The target, a cupin type-2 domain-containing protein, had this sequence: MQEVPQAASETVEVVDGVHLTQLAAGEAMSVQHFHIEPSAVVPEHSHPHEQVGYVITGTLTFEVDGEEFVVGPGDSYVVPGDEPHGAENRRDDPVSGIDVFSPPRTDPDWLD

The starting binder was an antibody Fv: VH: EVQLVESGGGLVQPGGSLRLSCAASGFKLEIYYMHWVRQAPGKGLEWVASIGVFERSISYADSVKGRFTISADTSKNTAYLQMNSLRAEDTAVYYCARHGNGGFDYWGQGTLVTVSS VL: DIQMTQSPSSLSASVGDRVTITCRASQSIFNWLAWYQQKPGKAPKLLIYSADTLESGVPSRFSGSRSGTDFTLTISSLQPEDFATYYCQQLWSDSYTFGQGTKVEIK

Backbone model:
């Protein structure tokens, strides 16, 4: 067993108002914390990893293939690998939660 | 219509450099992971490098690490492979490919790189 | 890196034959496996993803299956246009390793 405190992990602002922190990772999956400021937008993107998420606070709106999905506290979602998706915090309070990825995302190879 | 077009291949001497381009159309390059895959004459496919532009994710095959650099210019919707310190074993057709639908769903036609004296 | 061991390296078959190609991963990759077809002078074409799902436009005579770390591509009734080289690829790790390829030739 290994713990990974959020305080010991690097938070990266990937786009304006969207903060991601890589947390624990095993051989099969990894977990990432997100904090999304009011009105912040996660642009449409895709990644190979399957993404399973859970909203802790606030409300997050996804856009997938022209459809919108609203996810509030205590709710979960799955984004299949390679599915293009965007997200937005349309409210005036922050949204926070976690995303679990498989395969794991352990690589800190962020390049500008 | 999704299309990928590679260019920049040619004949180069060992130790030389080339930059390959992959011009994408029909989709925004920053949305998808992009890859370079090479195939030496009469041989199989070998993955070379990947870039996920939005997530700033880059990876390389061990055989090219430190010599090749993958990059992208989203304003030109184009990915690049800068190849330095070229060796004879780098001789291959180089394909770019888009990552989608659980695999590499679109490929370019390939561009030939020949490294010889 | 995850090694993908593909077999056979080549085979000869007749039109109408059932053809089976196998690929073994050196570790668990779950269902993160794709199959490609490549004809001479052409780019590879995605046939199957997620081990057993046909890409759009791929004929139903193609199928994929998984048993643990063993993966199989089957062509139920070989057609003249199916003479090509076939590759498996793992997509579990960021090394995206291909198998060595299987050349399917006319007998």
């Amino acid at each position: 067993m290994q713990e990974v405190p959020q305080a010991a992990s690097e938070t990266v602002e990937v786009v304006d108002g969207v903060h991601l922190t890589q947390l624990a990772a095993g051989e099969a999956m990894s977990v990432q914390h997100f904090h999304i400021e009011p009105s912040a937008v996660v642009p449409e993107h895709s990644h190979p990893h399957e993404q399973v998420g859970y909203v802790i606070t606030g409300t997050l709106t996804f856009e997938v293939d022209g459809e919108e999905f609203v996810v509030g506290p205590g709710d979960s979602y799955v984004v299949p690998g390679d599915e293009p998706h965007g997200a937005e915090n349309r409210r005036d309070d922050p949204v926070s939660g976690i995303d679990v990825f498989s395969p794991p995302r352990t690589d800190p190879d962020w390049l500008d | 219509e999704v299309q990928l077009v590679e260019s920049g291949g040619g004949l180069v001497q060992p130790g030389g450099s080339l930059r390959l381009s992959c011009a994408a159309s029909g989709f925004k390059l920053e949305i998808y992971y992009m890859h370079w895959v090479r195939q030496a004459p009469g041989k199989g496919l070998e993955w070379v490098a990947s870039i996920g532009v939005f997530e700033r994710s880059i990876s390389y095959a061990d055989s090219v690490k430190g010599r090749f650099t993958i990059s992208a210019d989203t304003s030109k919707n184009t990915a690049y492979l800068q190849m330095n310190s070229l060796r004879a074993e780098d001789t291959a057709v180089y394909y770019c490919a888009r990552h989608g639908n659980g695999g590499f769903d679109y490929w370019g036609q390939g561009t030939l790189v020949t490294v010889s004296s | 890196d995850i090694q993908m061991t593909q077999s056979p390296s080549s085979l000869s078959a007749s039109v109408g034959d059932r053809v089976t190609i196998t690929c073994r991963a050196s570790q668990s990759i779950f269902n993160w496996l794709a199959w490609y077809q490549q004809k001479p002078g052409k780019a590879p074409k995605l046939l199957i993803y997620s081990a057993d799902t046909l890409e759009s436009g791929v004929p139903s005579r193609f199928s994929g299956s998984r048993s643990g770390t063993d993966f199989t591509l089957t062509i139920s009734s070989l057609q003249p246009e199916d003479f090509a080289t076939y590759y498996c690829q793992q997509l579990w790790s960021d090394s995206y390793t291909f198998g060595q390829g299987t050349k399917v030739e006319i007998k």

The site lay mostly in target loops: Pro43 to His49, the nearby Asp82 and Pro84, Ala28, and a C-terminal stretch from Pro103 to Asp112. Val14 and Val15 contributed from a strand. Binder residues are marked VH or VL, unmarked residues belong to the target, and numbering runs sequentially along each chain. All structures and binding effects were computed, and none was measured. Each mutant was compared with the baseline, the best design up to that point.

The first mutant was VH Ser57Gly + Gly100Arg. The serine, in CDR-H2, had grazed Asp109, and the glycine, in CDR-H3, had grazed Asp82. The pair was predicted to be very harmful, and no reliable complex emerged. Such faint contacts did not explain the loss, although adding or removing glycine can change a loop's shape.

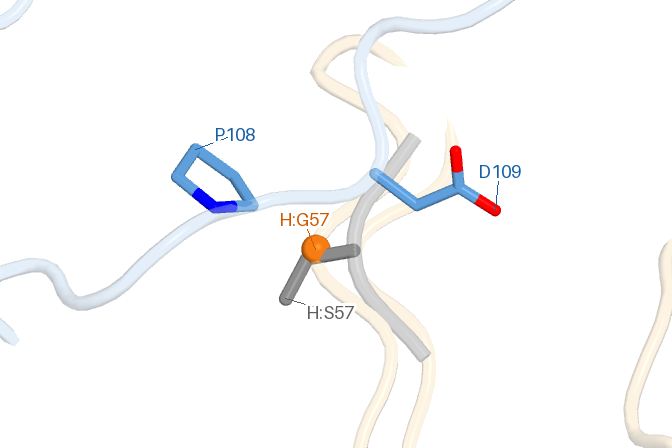
VH Ser57Gly near Pro108 and Asp109, with the old side chain gray, the new one orange and target residues blue. Dashes in these pictures mark polar contacts in a single prediction; some don't hold up in repeat predictions, and the text doesn't count them.

Next came VH Gly102Ser + VL Asn31Ser + VL Trp32Phe. The glycine's backbone had hydrogen-bonded to Asp82, the asparagine had no lasting contact, and the tryptophan had rested against Pro48, His49 and Pro103. By the model, this mutant was less likely to bind. VH Ser102 added a side-chain bond to Asp82 and VH Tyr33 gained one to Arg105, but VL Phe32 reached only Pro103. The smaller ring may have cost more than these bonds repaid.

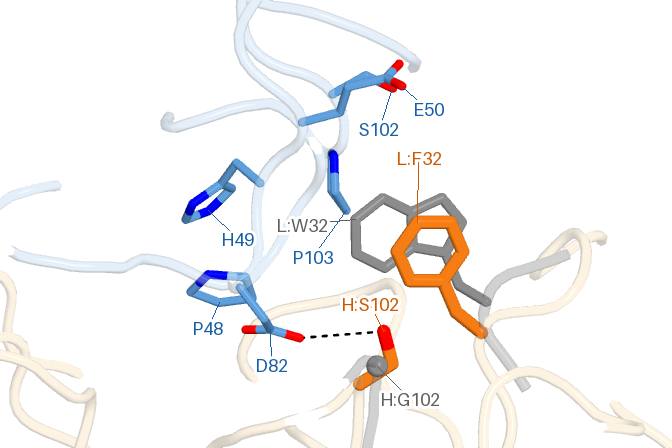
VL Trp32Phe and VH Gly102Ser with Pro48, His49, Asp82 and Pro103.

VH Ile31Met + VH Tyr32Trp + VL Tyr96Ser altered both chains. The isoleucine had packed against Glu44, His45 and Pro84 while its backbone bonded to Ser46. VH Tyr32 had touched Pro84, and VL Tyr96 had brushed Pro48. The prediction was strongly harmful, with no dependable pose. Reshaping CDR-H1 perhaps disturbed its fit against Ser46, but no single swap could be blamed.

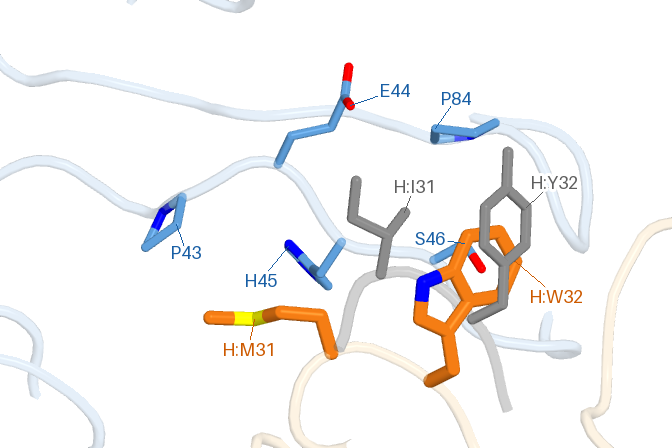
VH Ile31Met and Tyr32Trp beside Pro43 to Ser46 and Pro84.

In VH Tyr32Glu + VH Tyr33Phe + VL Tyr96Phe, the replaced tyrosines had lain against Pro84, against His47 and Pro48, and lightly against Pro48, respectively. The model found binding far less likely and could not place the antibody with confidence. Glutamate is a poor substitute for an aromatic ring against proline, though the lost hydroxyls may also have mattered.

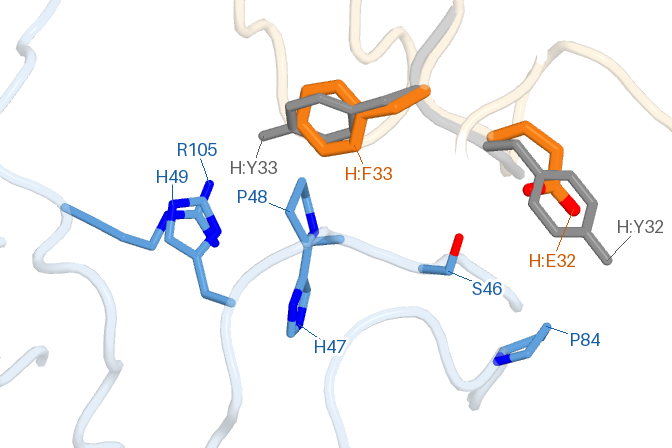
VH Tyr33Phe and Tyr32Glu overlaid on the baseline pose, near His47, Pro48, Pro84 and Arg105.

VH Gly103Arg + VL Tyr96Trp enlarged two residues that had only skimmed Asp82 and Pro48, respectively. The swaps were predicted to be harmful. The new tryptophan packed against Pro48, but the arginine formed no salt bridge and VL Trp32 lost His49. The added bulk may have displaced existing packing.

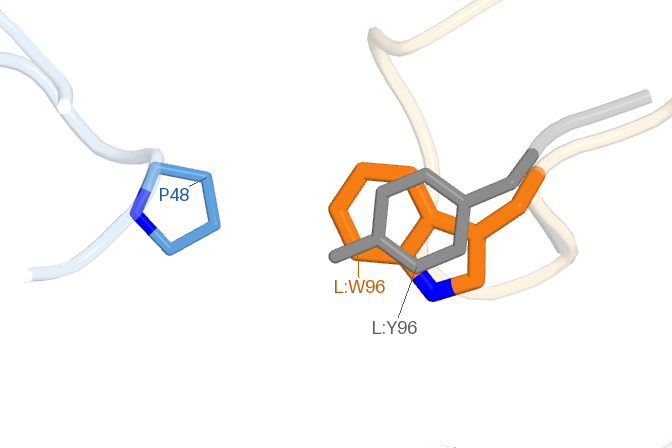
VL Tyr96Trp next to Pro48.

VH Ile31Leu + Phe54Ser changed the isoleucine beside Glu44, His45 and Pro84, along with a CDR-H2 ring that had covered Val15, Val42, Pro43 and His45. Binding became much less likely, by the model, and no convincing pose remained. Serine presumably left that patch uncovered, while leucine's different branching may have fitted less well.

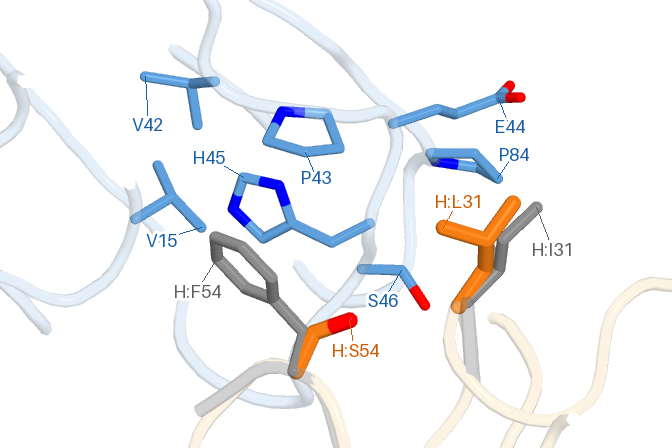
VH Ile31Leu and Phe54Ser overlaid on the baseline pose, with Val15, Val42 to Ser46 and Pro84.

The single swap VH Tyr33Val replaced the ring lying against His47 and Pro48. It was predicted to be harmful. Valine made only glancing contact with Ser46 and Pro48, suggesting that this position needed the reach and flat face of an aromatic side chain.

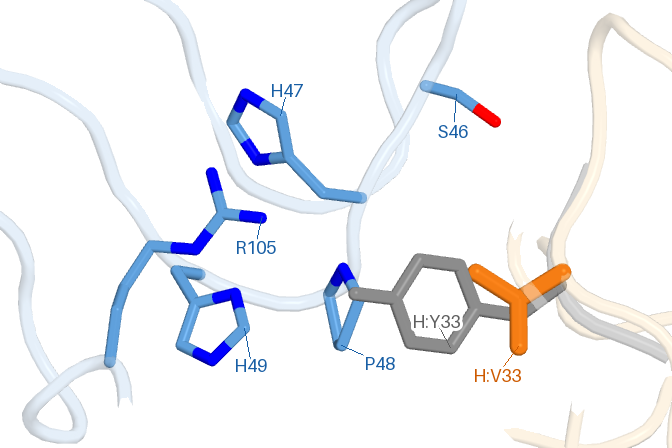
VH Tyr33Val facing Ser46 to His49 and Arg105.

VH His99Asn changed a CDR-H3 residue that had packed against Pro48. This mutant was more likely to bind, by the model, and became the baseline. Asparagine kept the proline contact and added a hydrogen bond to Asp82, so the gain plausibly came from offering a compact donor to that carboxylate.

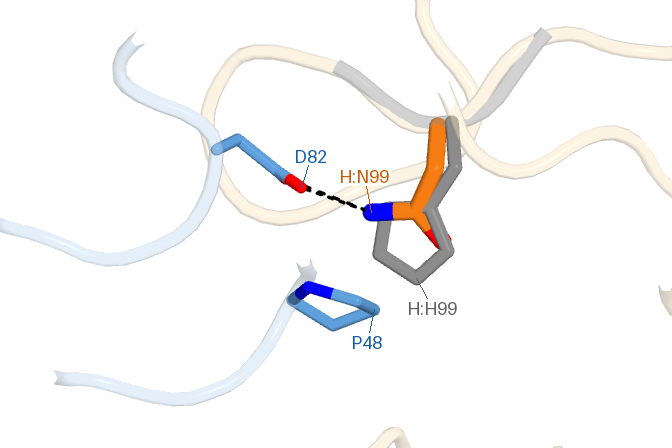
VH His99Asn with Pro48 and Asp82.

VH Phe54Val + Gly100Arg replaced the ring over Val15, Val42, Pro43 and His45, and the glycine at the edge of Asp82. The predicted effect was severely harmful, leaving no trustworthy pose. Both mutants with VH Arg100 had now fared badly, which cast suspicion on it, although valine may also have covered too little of the patch.

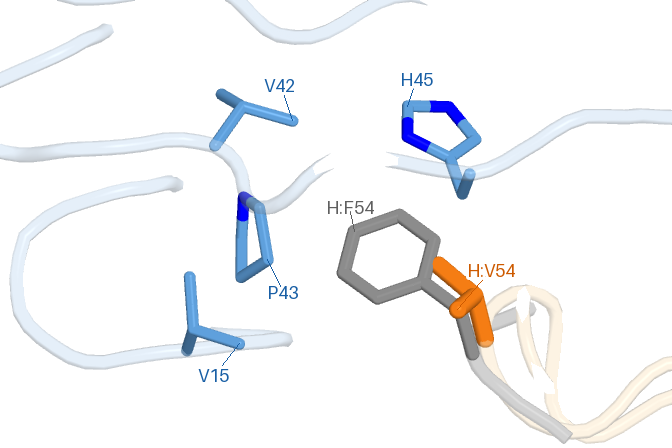
VH Phe54Val overlaid on the baseline pose, with Val15, Val42, Pro43 and His45.

VH Phe54Asn + Glu55Asp + Ile58Gln reworked CDR-H2. The phenylalanine still occupied its patch, the glutamate touched His47 and formed a salt bridge with Arg105, and the isoleucine had no steady partner in this baseline. The combination was predicted to be helpful and was carried forward.

VH Asn54 gave up the valines but stayed against Pro43 and His45 and hydrogen-bonded to the Glu44 backbone. VH Asp55 kept the salt bridge and added His45. VH Gln58 packed against Asp109 and Leu111, pairing its backbone with that of Asp109. Elsewhere, VH Ile51 reached Leu111 and VH Arg56 reached Val15, while VH Asn99 left Pro48. The new polar bonds and closer hold on the C-terminal loop probably offset the missing ring, though the swaps could not be credited separately.

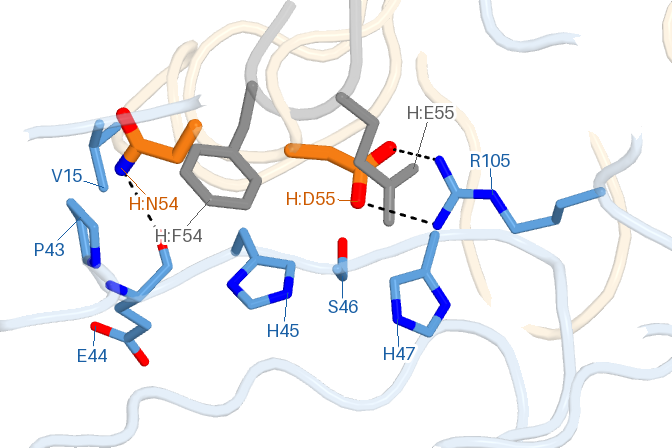
VH Glu55Asp and Phe54Asn with Val15, Pro43 to His47 and Arg105.

VL Trp32Ile changed only the CDR-L1 residue spanning Pro48 and Pro103. The model rated binding far less likely and gave no confident placement. Together with the earlier phenylalanine mutant, this suggested that the broad indole was needed to reach both prolines.

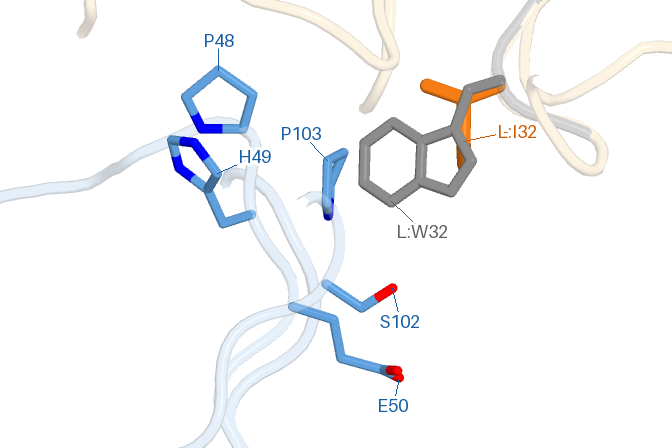
VL Trp32Ile overlaid on the baseline pose, near Pro48, His49 and Pro103.

VH Tyr33Ser + VL Trp32Val + VL Trp92Pro replaced three aromatics. The tyrosine had contacted His47 and Pro48 and bonded to Arg105, VL Trp32 had spanned Pro48 and Pro103, and VL Trp92 had covered Ala28, Pro103 and Pro104. The mutant was predicted to be very harmful, and its pose was unresolved. Aromatic faces stack well on proline, and the smaller side chains probably could not supply that packing.

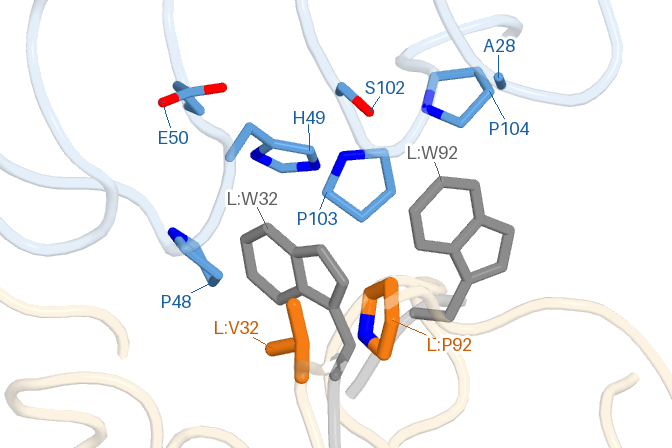
VL Trp32Val and Trp92Pro overlaid on the baseline pose, with Ala28, Pro48, Pro103 and Pro104.

VH Asn99Arg replaced the asparagine bonded to Asp82. By the model, binding was much less likely. Arginine did form a salt bridge with Asp82 and packed against Pro48. However, the VH Asn101 backbone lost its bond to Asp82, VH Gln58 lost its backbone pairing with Asp109, and VH Arg56 left Val15. Accommodating the long side chain apparently shifted the wider interface.

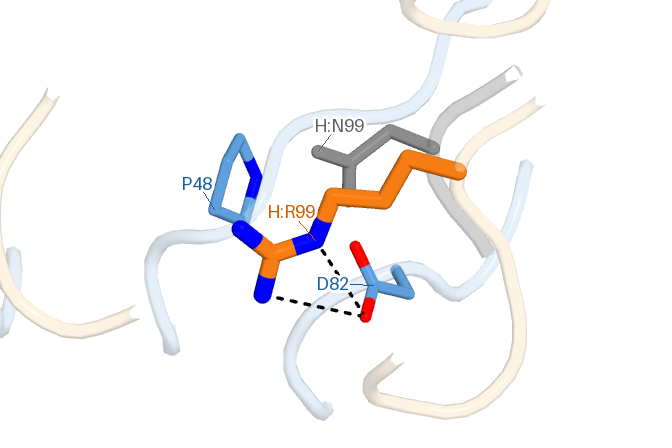
VH Asn99Arg with Pro48 and Asp82.

In VH Ile31Arg + Ser57Met + Gln58His, the isoleucine had packed against Glu44, His45 and Pro84, the serine had brushed Arg105, Asp109 and Leu111, and the glutamine had held Asp109 and Leu111. The prediction was markedly harmful. VH Met57 reached Pro108 and Trp110, and VH His58 added a bond to Asp109. VH Arg31 kept the Ser46 bonds and formed a salt bridge with Glu44, but lost His45 and Pro84. That lost packing was a plausible cause, though not an isolated one.

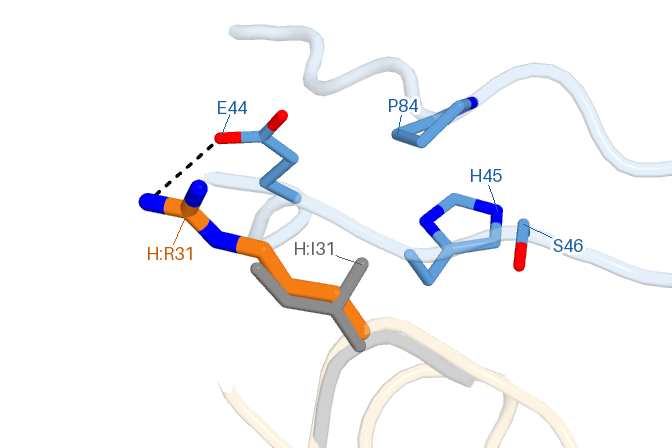
VH Ile31Arg with Glu44, His45, Ser46 and Pro84.

VH Ser57Thr + Asn99His changed the serine lightly touching the C-terminal loop and restored the original residue in place of the Asp82-bonded asparagine. The pair was predicted to be helpful and became the baseline. Threonine packed against Trp110, and histidine traded the Asp82 bond for Pro48. Since asparagine had earlier outperformed histidine, threonine's extra methyl group was a tempting explanation, but the remodelled CDR-H2 could have changed which residue suited VH position 99.

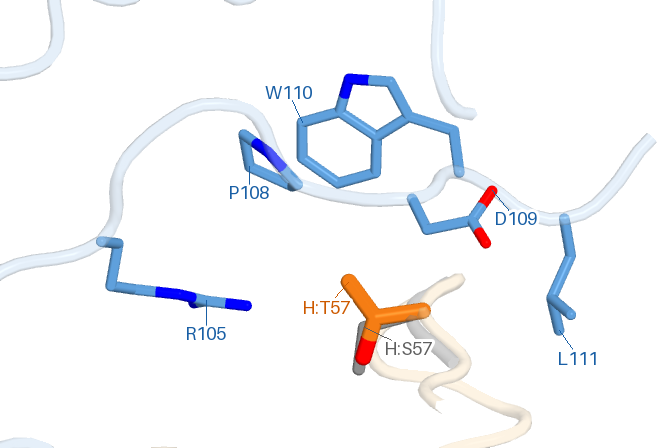
VH Ser57Thr with Arg105 and Pro108 to Leu111.

VH Asn54Phe + VH Thr57Ser + VL Trp92Tyr combined two reversions with a smaller CDR-L3 ring. The asparagine had lain along Pro43 to His45 and bonded to the Glu44 backbone, the threonine had touched Trp110, and the tryptophan had covered Ala28, Pro103 and Pro104. The model judged binding far less likely, with no reliable pose. Phenylalanine and serine had been tolerated at the start, so either the tyrosine or a mismatch with the altered CDR-H2 may have been responsible.

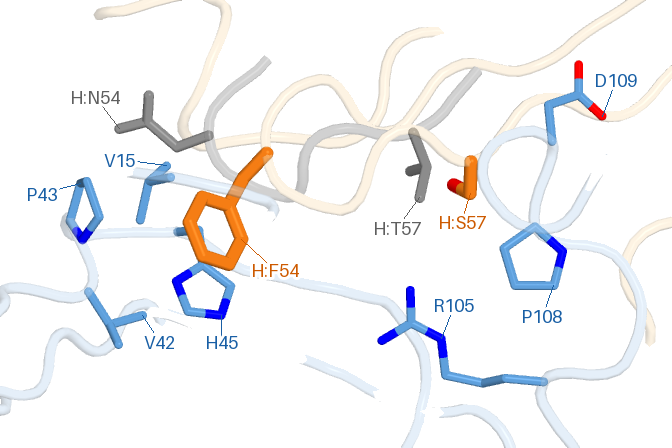
VH Asn54Phe and Thr57Ser with Val15, Pro43, His45, Arg105 and Asp109.

The best design overall carried VH Phe54Asn + Glu55Asp + Ser57Thr + Ile58Gln, with VH His99 restored and VL unchanged. It had a confidently modelled interface and was predicted to be far more likely to bind than the starting antibody.

Its sequence was: VH: EVQLVESGGGLVQPGGSLRLSCAASGFKLEIYYMHWVRQAPGKGLEWVASIGVNDRTQSYADSVKGRFTISADTSKNTAYLQMNSLRAEDTAVYYCARHGNGGFDYWGQGTLVTVSS VL: DIQMTQSPSSLSASVGDRVTITCRASQSIFNWLAWYQQKPGKAPKLLIYSADTLESGVPSRFSGSRSGTDFTLTISSLQPEDFATYYCQQLWSDSYTFGQGTKVEIK

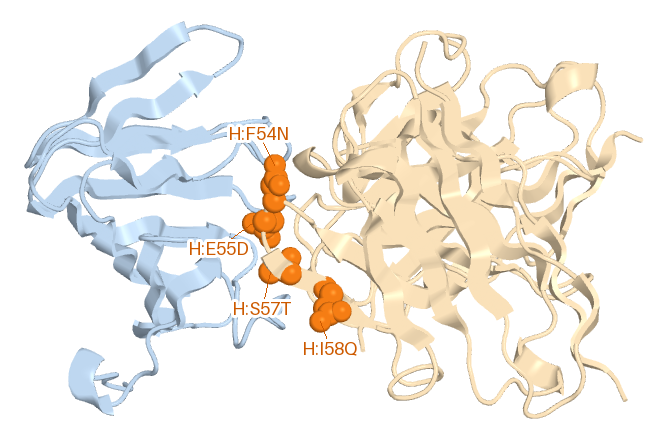
The whole final complex, with the target pale blue, the binder pale orange and side chains that differ from the start as orange spheres.

Against this target, the predictions favored broad aromatic side chains on the proline-rich loops: VH Tyr33 at His47 and Pro48, and VL Trp32 across Pro48 and Pro103. Less directly, they supported keeping VL Trp92 over Ala28, Pro103 and Pro104, VH Tyr32 at Pro84, and the branched, hydrophobic VH Ile31 with its backbone bonded to Ser46.

In CDR-H2, they favored a largely polar set acting together: VH Asn54 bonding to the Glu44 backbone, acidic VH Asp55 facing Arg105, compact VH Thr57 against Trp110, and VH Gln58 along Asp109 and Leu111. Between them, VH Arg56 lay against Val14, Val15, Trp110 and Leu111. In CDR-H3, a medium-sized histidine or asparagine suited VH position 99, with the VH Gly102 backbone bonding to Asp82. The predictions argued against shrinking the aromatics at VH 33 and VL 32, and against adding arginine to reach Glu44 or Asp82: every mutant that introduced one was less likely to bind, by the model, even when the salt bridge formed.